# A minibinder against the DNA-binding domain of an archaeal methyltransferase

The surface this binder covers is formed by a helix, the chain's N-terminal end and a proline-rich loop, with nonpolar side chains in the middle and basic ones along the edges. It belongs to an archaeal protein containing a methylated-DNA-[protein]-cysteine S-methyltransferase DNA-binding domain.

Target sequence: MKHKTQFERDVLVATYRIPKGKLSTYKRIAMKIGRPKAYRAVANALHKNPLWPIIPCHRVVSSDGSFSGPKKGANARRNSLEKEGIPIIDGKAKITSQTLF

Starting 80-residue minibinder: SDMDLLKGMSKAEQRRLVRAFMRAFEEENKKGDVNAQGAKLKEVVLEVGSPLMKRKIRKLEDPFEIMEFVARIEKAAAAQ

Predicted structure:
Amino acid sequence: MKHKTQFERDVLVATYRIPKGKLSTYKRIAMKIGRPKAYRAVANALHKNPLWPIIPCHRVVSSDGSFSGPKKGANARRNSLEKEGIPIIDGKAKITSQTLF
Amino acid sequence: SDMDLLKGMSKAEQRRLVRAFMRAFEEENKKGDVNAQGAKLKEVVLEVGSPLMKRKIRKLEDPFEIMEFVARIEKAAAAQ
Repeated sequence: MKHKTQFERDVLVATYRIPKGKLSTYKRIAMKIGRPKAYRAVANALHKNPLWPIIPCHRVVSSDGSFSGPKKGANARRNSLEKEGIPIIDGKAKITSQTLF
Repeated sequence: SDMDLLKGMSKAEQRRLVRAFMRAFEEENKKGDVNAQGAKLKEVVLEVGSPLMKRKIRKLEDPFEIMEFVARIEKAAAAQ
């Protein structure tokens, strides 16, 4: 079983806490865990640790609402988030003050 | 093999187990505590899992390892 770093654990914990019907961004997760510049590393940690759906990685998007990573996984995450009630406009999640966690 | 985890379980028992995982996830997710989430999932396996599942999960204390184990069970059940 692969060892997870403390950084990866912090990312997974912060992501786990995002409620259904809400979303966050890689940048916002990086800020919440005290690593504000590490948003690319946050994305890598989520993609590397496929504990979906228990860890709801589909609820984390880029700051512009886009879905990062390979197309197949990005499409699956978009569909899951849309089913939870987040509007998808031009392929991007609509981020509002009511849905941003 | 992850299919060995299901040995001795009927399809109905497997579905009951997967539904119990979903309930445990939904109940604990609202609280935001990954350790409590892991503990609840472990409880489900210890109550209604196969003998092999029970033996293996007793050795797991890390919530992310428990979640990985549960994910393997769910994947194996879906493959049948």

All structures and binding effects described here are computed, not measured.

In the starting complex, target Tyr16 is surrounded by binder Phe25, Glu28 and Asn29 from helix 2 and Val34 and Gln37 from helix 3. Target Ile54, in the loop, meets binder Phe25, Leu41, Met67 and Val70. Binder Phe64, in helix 5, lies against target Lys4, Arg9, Leu12 and Leu51, flanked by salt bridges. Each variant is made from, and compared with, the best design so far, called the working design.

## Binder helix 5 and the loop before it

The first variant places F69L on the binder, and predicted affinity increases relative to the starting design. Neither phenylalanine nor leucine at this helix 5 position makes lasting contact with the target, so the contacts do not explain the gain. F69L enters the working design.

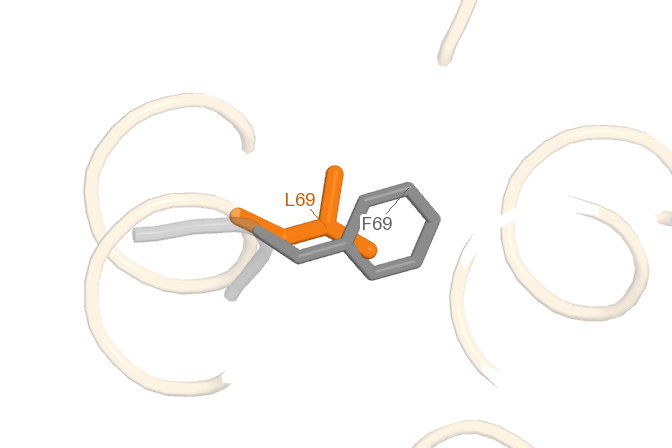
Binder mutation F69L, with the old side chain gray and the new one orange; target residues, blue in close-ups, are too distant to appear here. Only one of the repeated predictions is pictured each time, with dashes for its possible hydrogen bonds; the text counts only contacts that most of the models share.

For D62L with E74P, the prediction is that binding is sharply down. Binder Asp62, in a loop, forms a salt bridge with target Arg9, while Glu74 in helix 5 only grazes target Pro53. The variant cannot be placed reliably on the target. Leucine cannot keep the salt bridge, and proline tends to disrupt a helix, so either mutation could be responsible. Neither is kept.

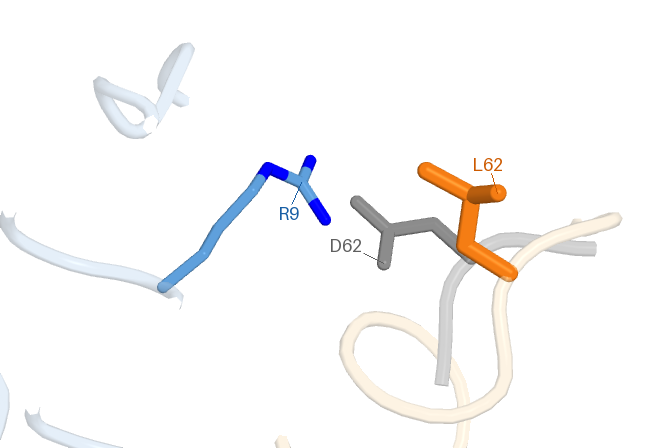
Binder mutation D62L beside target Arg9, with the variant laid onto the earlier design's pose.

## Binder helices 2 and 3, facing target Tyr16 and Ile54

All told, the variant combining N29D and D33P is predicted to bind more weakly. Binder Asn29 rests against target Tyr16 and hydrogen-bonds to its backbone, whereas Asp29 holds no stable contact. Loop residue 33 brushes Tyr16 as either aspartate or proline. Binder Phe25 gains contact with target Pro53, but the backbone hydrogen bonds from binder Glu28 to target Tyr16 and from binder Gly32 to target Arg17 disappear. The pair is set aside.

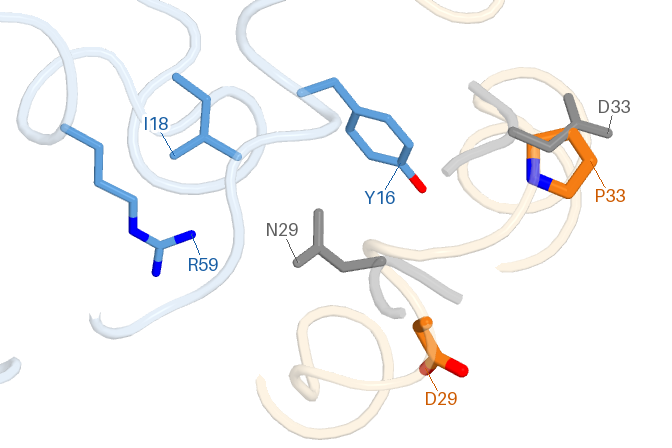
Binder mutations N29D and D33P with target Tyr16, Ile18 and Arg59.

The computed effect of N29D alone on binding is detrimental, so this mutation carries a cost even without the proline. Asp29 only skims target Tyr16 and Arg59, and its carboxylate cannot donate a hydrogen bond as the asparagine amide can. Binder Gly32 again loses its bond to target Arg17, suggesting that aspartate unsettles the neighboring binder loop. Asn29 stays.

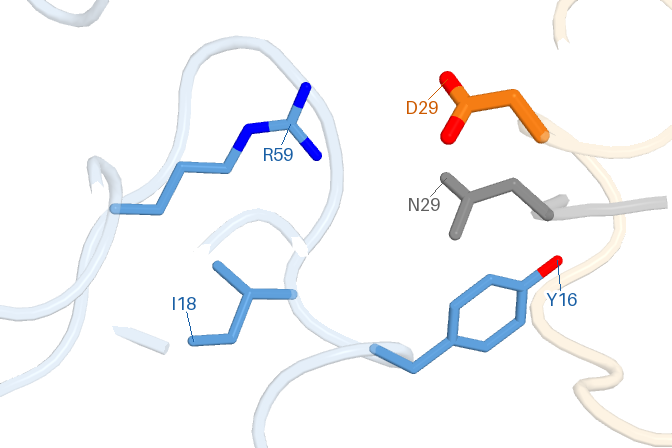
Binder mutation N29D with target Tyr16, Ile18 and Arg59.

With L41A on the binder, predicted affinity falls far below that of the working design. Leu41, in helix 3, makes only light contact with target Ile54 in the working design, yet the alanine variant has no dependable bound arrangement. So small a contact hardly explains the loss. The larger side chain may also support the packing of the binder's own helices, and it is retained.

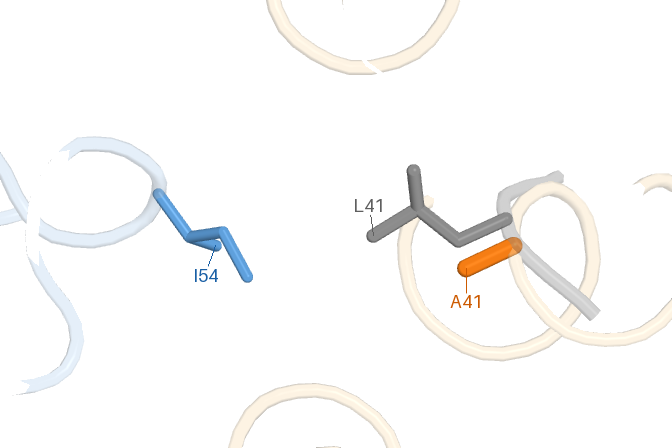
Binder mutation L41A with target Ile54.

For D33A, modelled binding is down. Both aspartate and alanine at this binder loop position make marginal contact with target Tyr16, so the interface offers no clear reason. Aspartate often stabilizes the start of a helix, and it may do so for helix 3 here. The working design keeps Asp33.

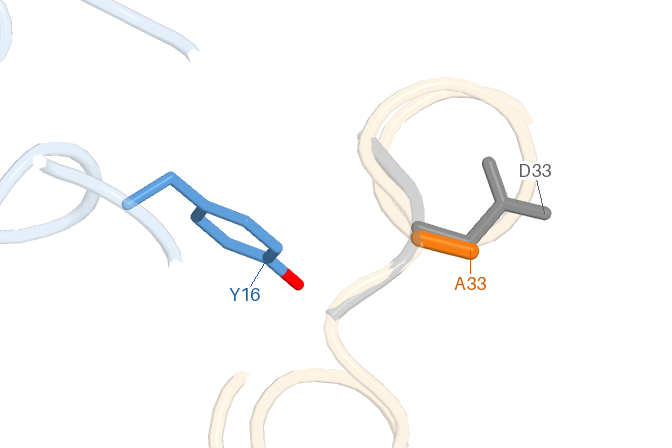
Binder mutation D33A with target Tyr16.

Taken together, Q37Y and E74R give a variant expected to bind more weakly. Binder Gln37 lies against target Tyr16 and hydrogen-bonds to it; Tyr37 contacts both Tyr16 and Ile54 but lacks that bond. Arg74 gives up the faint contact of binder Glu74 with target Pro53, and binder Met67 loses contact with target Ile54. The bulky ring may compete with Met67 for space, although the effects of the two mutations cannot be separated. Both are dropped.

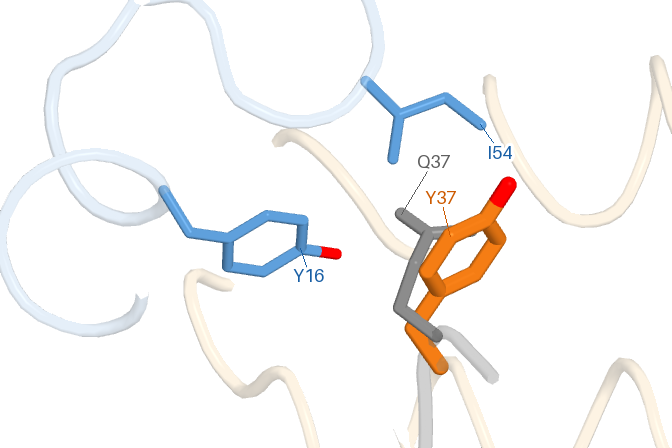
Binder mutation Q37Y with target Tyr16 and Ile54.

## The edges of the interface

The predicted effect of E65D with E74M on binding is strongly favorable. Both lie in binder helix 5. Asp65 preserves the negative charge of Glu65 and its contact with target Met1. Met74 settles against target Pro53, which glutamate scarcely reaches, and binder Phe25 now meets Pro53 too. A flexible, nonpolar methionine suits the hydrocarbon ring of proline and is a plausible source of the gain, but neither mutation is tested alone. Both join the working design.

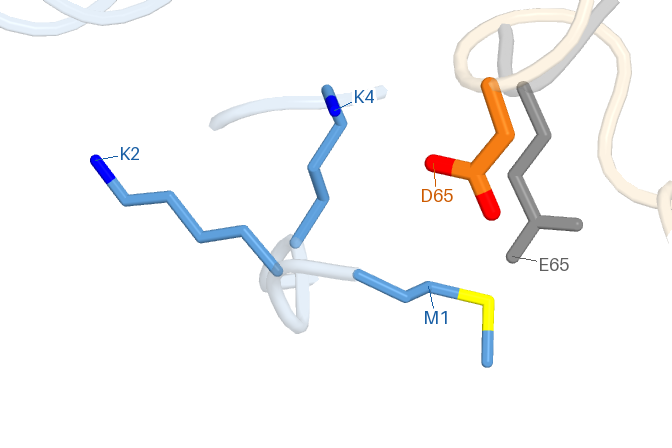
Binder mutation E65D with target Met1, Lys2 and Lys4.

With N29E on the binder, computed affinity roughly matches that of the working design. The hydrogen bonds between Asn29 and target Tyr16 give way to glancing contacts with target Tyr16, Lys20 and Arg59. Those bonds therefore seem dispensable, or the nearby positive charges compensate. Unlike aspartate in the earlier background, glutamate does not cost binder Gly32 its bond to target Arg17, which may explain the difference. N29E is not adopted.

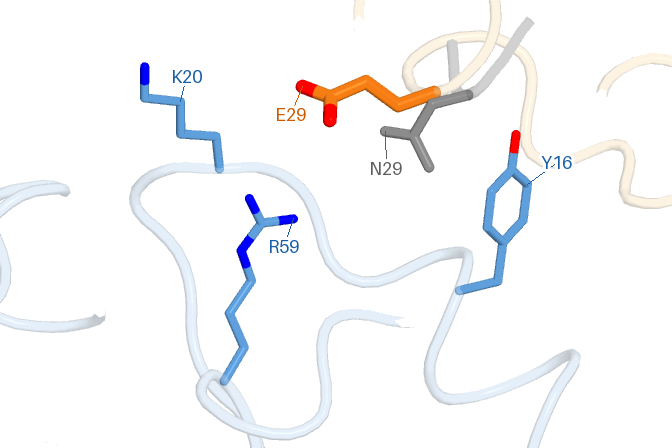
Binder mutation N29E with target Tyr16, Lys20 and Arg59.

For N29H, predicted binding is essentially flat. Like asparagine, His29 hydrogen-bonds to the backbone of target Tyr16; it also leans against that residue and bonds to the backbone of target Ile18. Meanwhile, binder Phe25 loses contact with target Pro53. The rearranged contacts bring no clear advantage, and Asn29 remains.

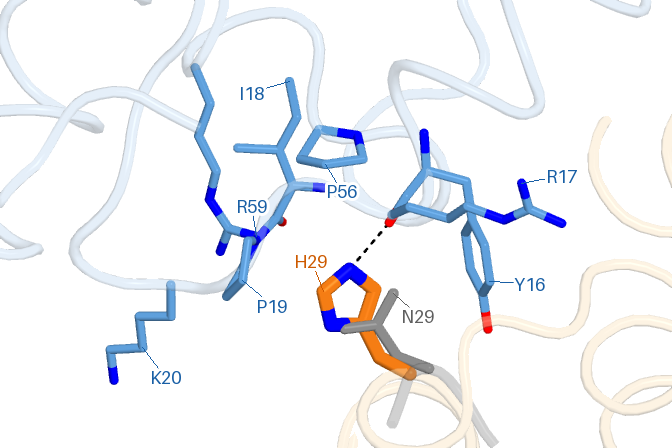
Binder mutation N29H with target residues including Tyr16, Arg17, Ile18 and Arg59.

## The nonpolar center

The F64D variant is predicted to bind the target far more weakly. The ring of binder Phe64 sits among target Leu12, Leu51, Lys4 and Arg9, and with aspartate in its place no convincing complex emerges. An acid might seem a good partner for lysine and arginine, but their long side chains also offer nonpolar surface. Aspartate probably leaves that surface uncovered while placing a charge beside the leucines. Phe64 is kept.

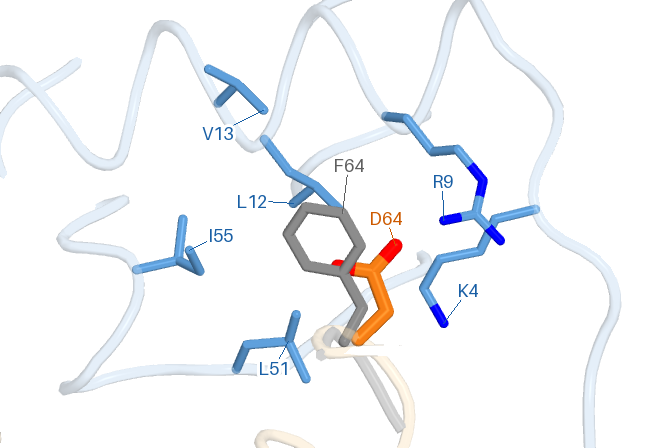
Binder mutation F64D, laid onto the earlier design's pose, with target Lys4, Arg9, Leu12, Val13, Leu51 and Ile55.

The modelled effect of F64L on binding is detrimental. Leu64 still reaches target Arg9 and Leu12 but no longer Lys4 or Leu51. New contacts of binder Phe25 and Met67 with target Tyr16, and of binder Leu60 with target Met1, do not make up the difference. The loss is milder than with aspartate, suggesting that this site favors both nonpolar character and the breadth of a ring. Phe64 again stays.

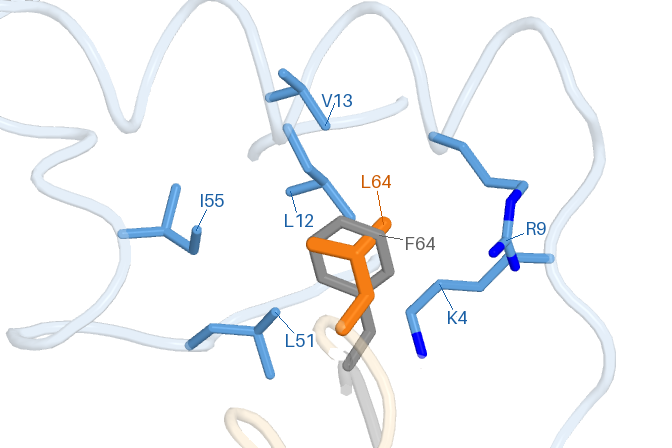
Binder mutation F64L with target Lys4, Arg9, Leu12, Val13, Leu51 and Ile55.

With F25I on the binder, predicted affinity increases relative to the working design. Phe25, in helix 2, contacts target Pro53 and Ile54, whereas Ile25 contacts only Ile54. The smaller side chain may fit more comfortably between the binder helices and the target loop, but the contacts alone do not account for the gain. F25I is carried forward.

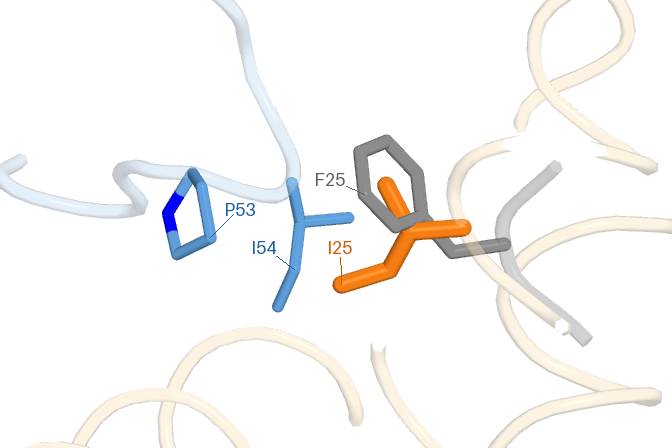
Binder mutation F25I with target Pro53 and Ile54.

For E28K with L41F, computed binding is about level. Binder Lys28 lies along target Tyr16 without the backbone hydrogen bond made by Glu28, and it brings a positive charge near target Arg59. Phe41 contacts target Ile54 as leucine does. Elsewhere in the binder, Met74 gains contact with Ile54, Gln37 loses it, and Asn29 loses its hydrogen bonds to Tyr16. Gains and losses may cancel, or each mutation may matter little. Neither is retained.

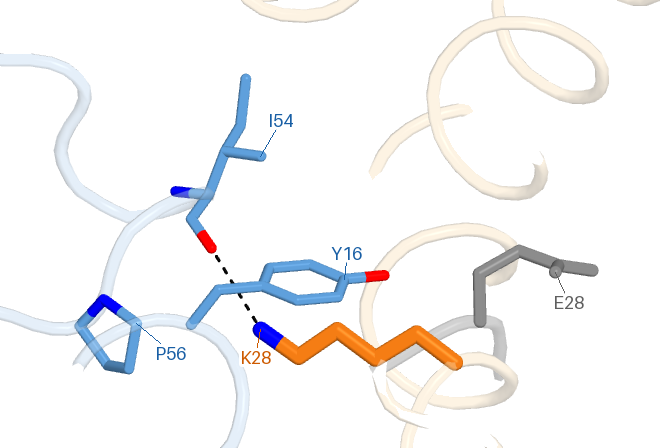
Binder mutation E28K with target Tyr16, Ile54 and Pro56.

## The target's N-terminal region

Overall, the variant carrying D62P and F64D is expected to bind much more weakly. It removes both the binder carboxylate paired with target Arg9 and the ring lodged among target Lys4, Arg9, Leu12 and Leu51, and its position on the target is unresolved. Because F64D alone already causes a large predicted loss, the result says little about proline at position 62. The working design is unchanged.

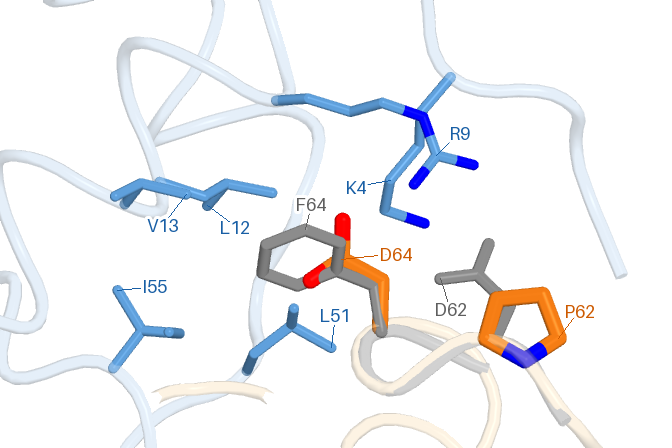
Binder mutations F64D and D62P, laid onto the earlier design's pose, with target residues including Lys4, Arg9, Leu12 and Leu51.

The predicted effect of D65K on binding is unfavorable. Binder Asp65 rests against target Met1, which Lys65 only brushes, and binder Glu68 also loses its contact with Met1. The target has lysines at positions 2 and 4, so a positive charge on this part of helix 5 may be repelled where aspartate or glutamate is accommodated. Asp65 stays.

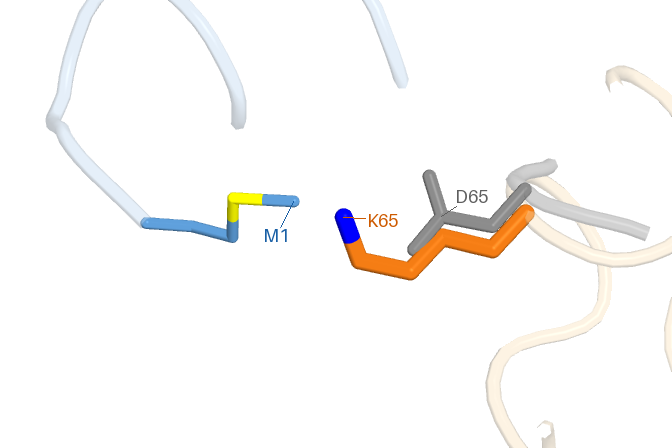
Binder mutation D65K with target Met1.

## The interface as a whole

The best design overall carries F25I, E65D, F69L and E74M. It is predicted to bind far better than the starting design, and its interface is modelled with confidence.

Final sequence: SDMDLLKGMSKAEQRRLVRAFMRAIEEENKKGDVNAQGAKLKEVVLEVGSPLMKRKIRKLEDPFDIMELVARIMKAAAAQ

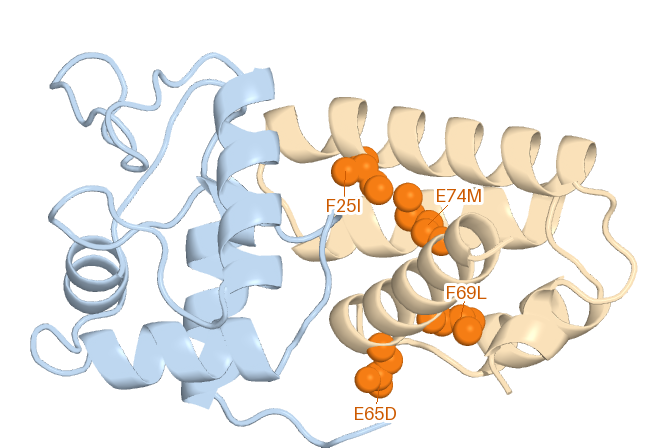
The final complex, with the target pale blue, the binder pale orange and the side chains that differ from the start shown as orange spheres.

The predictions favor a binder that covers the target's nonpolar center with side chains of suitable size. Binder position 64 does best with phenylalanine, spanning target Lys4, Arg9, Leu12 and Leu51. Around target Ile54, the favored arrangement has isoleucine at binder position 25 and a large nonpolar residue at 41, alongside Met67 and Val70. Binder Met74 against target Pro53 and Asp65 against target Met1 are favored as a pair.

At the edges, the best models pair binder Asp62 and Glu68 with target Arg9 and Lys4, and keep hydrogen bonds from binder Gln37 to target Tyr16 and from the Gly32 backbone to target Arg17. Binder position 29 accepts asparagine, histidine or glutamate, while Asp33 and Leu69 are preferred for reasons the contacts do not reveal. The predictions argue against aspartate or leucine at binder position 64, alanine at 33 or 41, aspartate at 29, lysine at 65, and removing the Asp62 salt bridge together with placing proline in helix 5.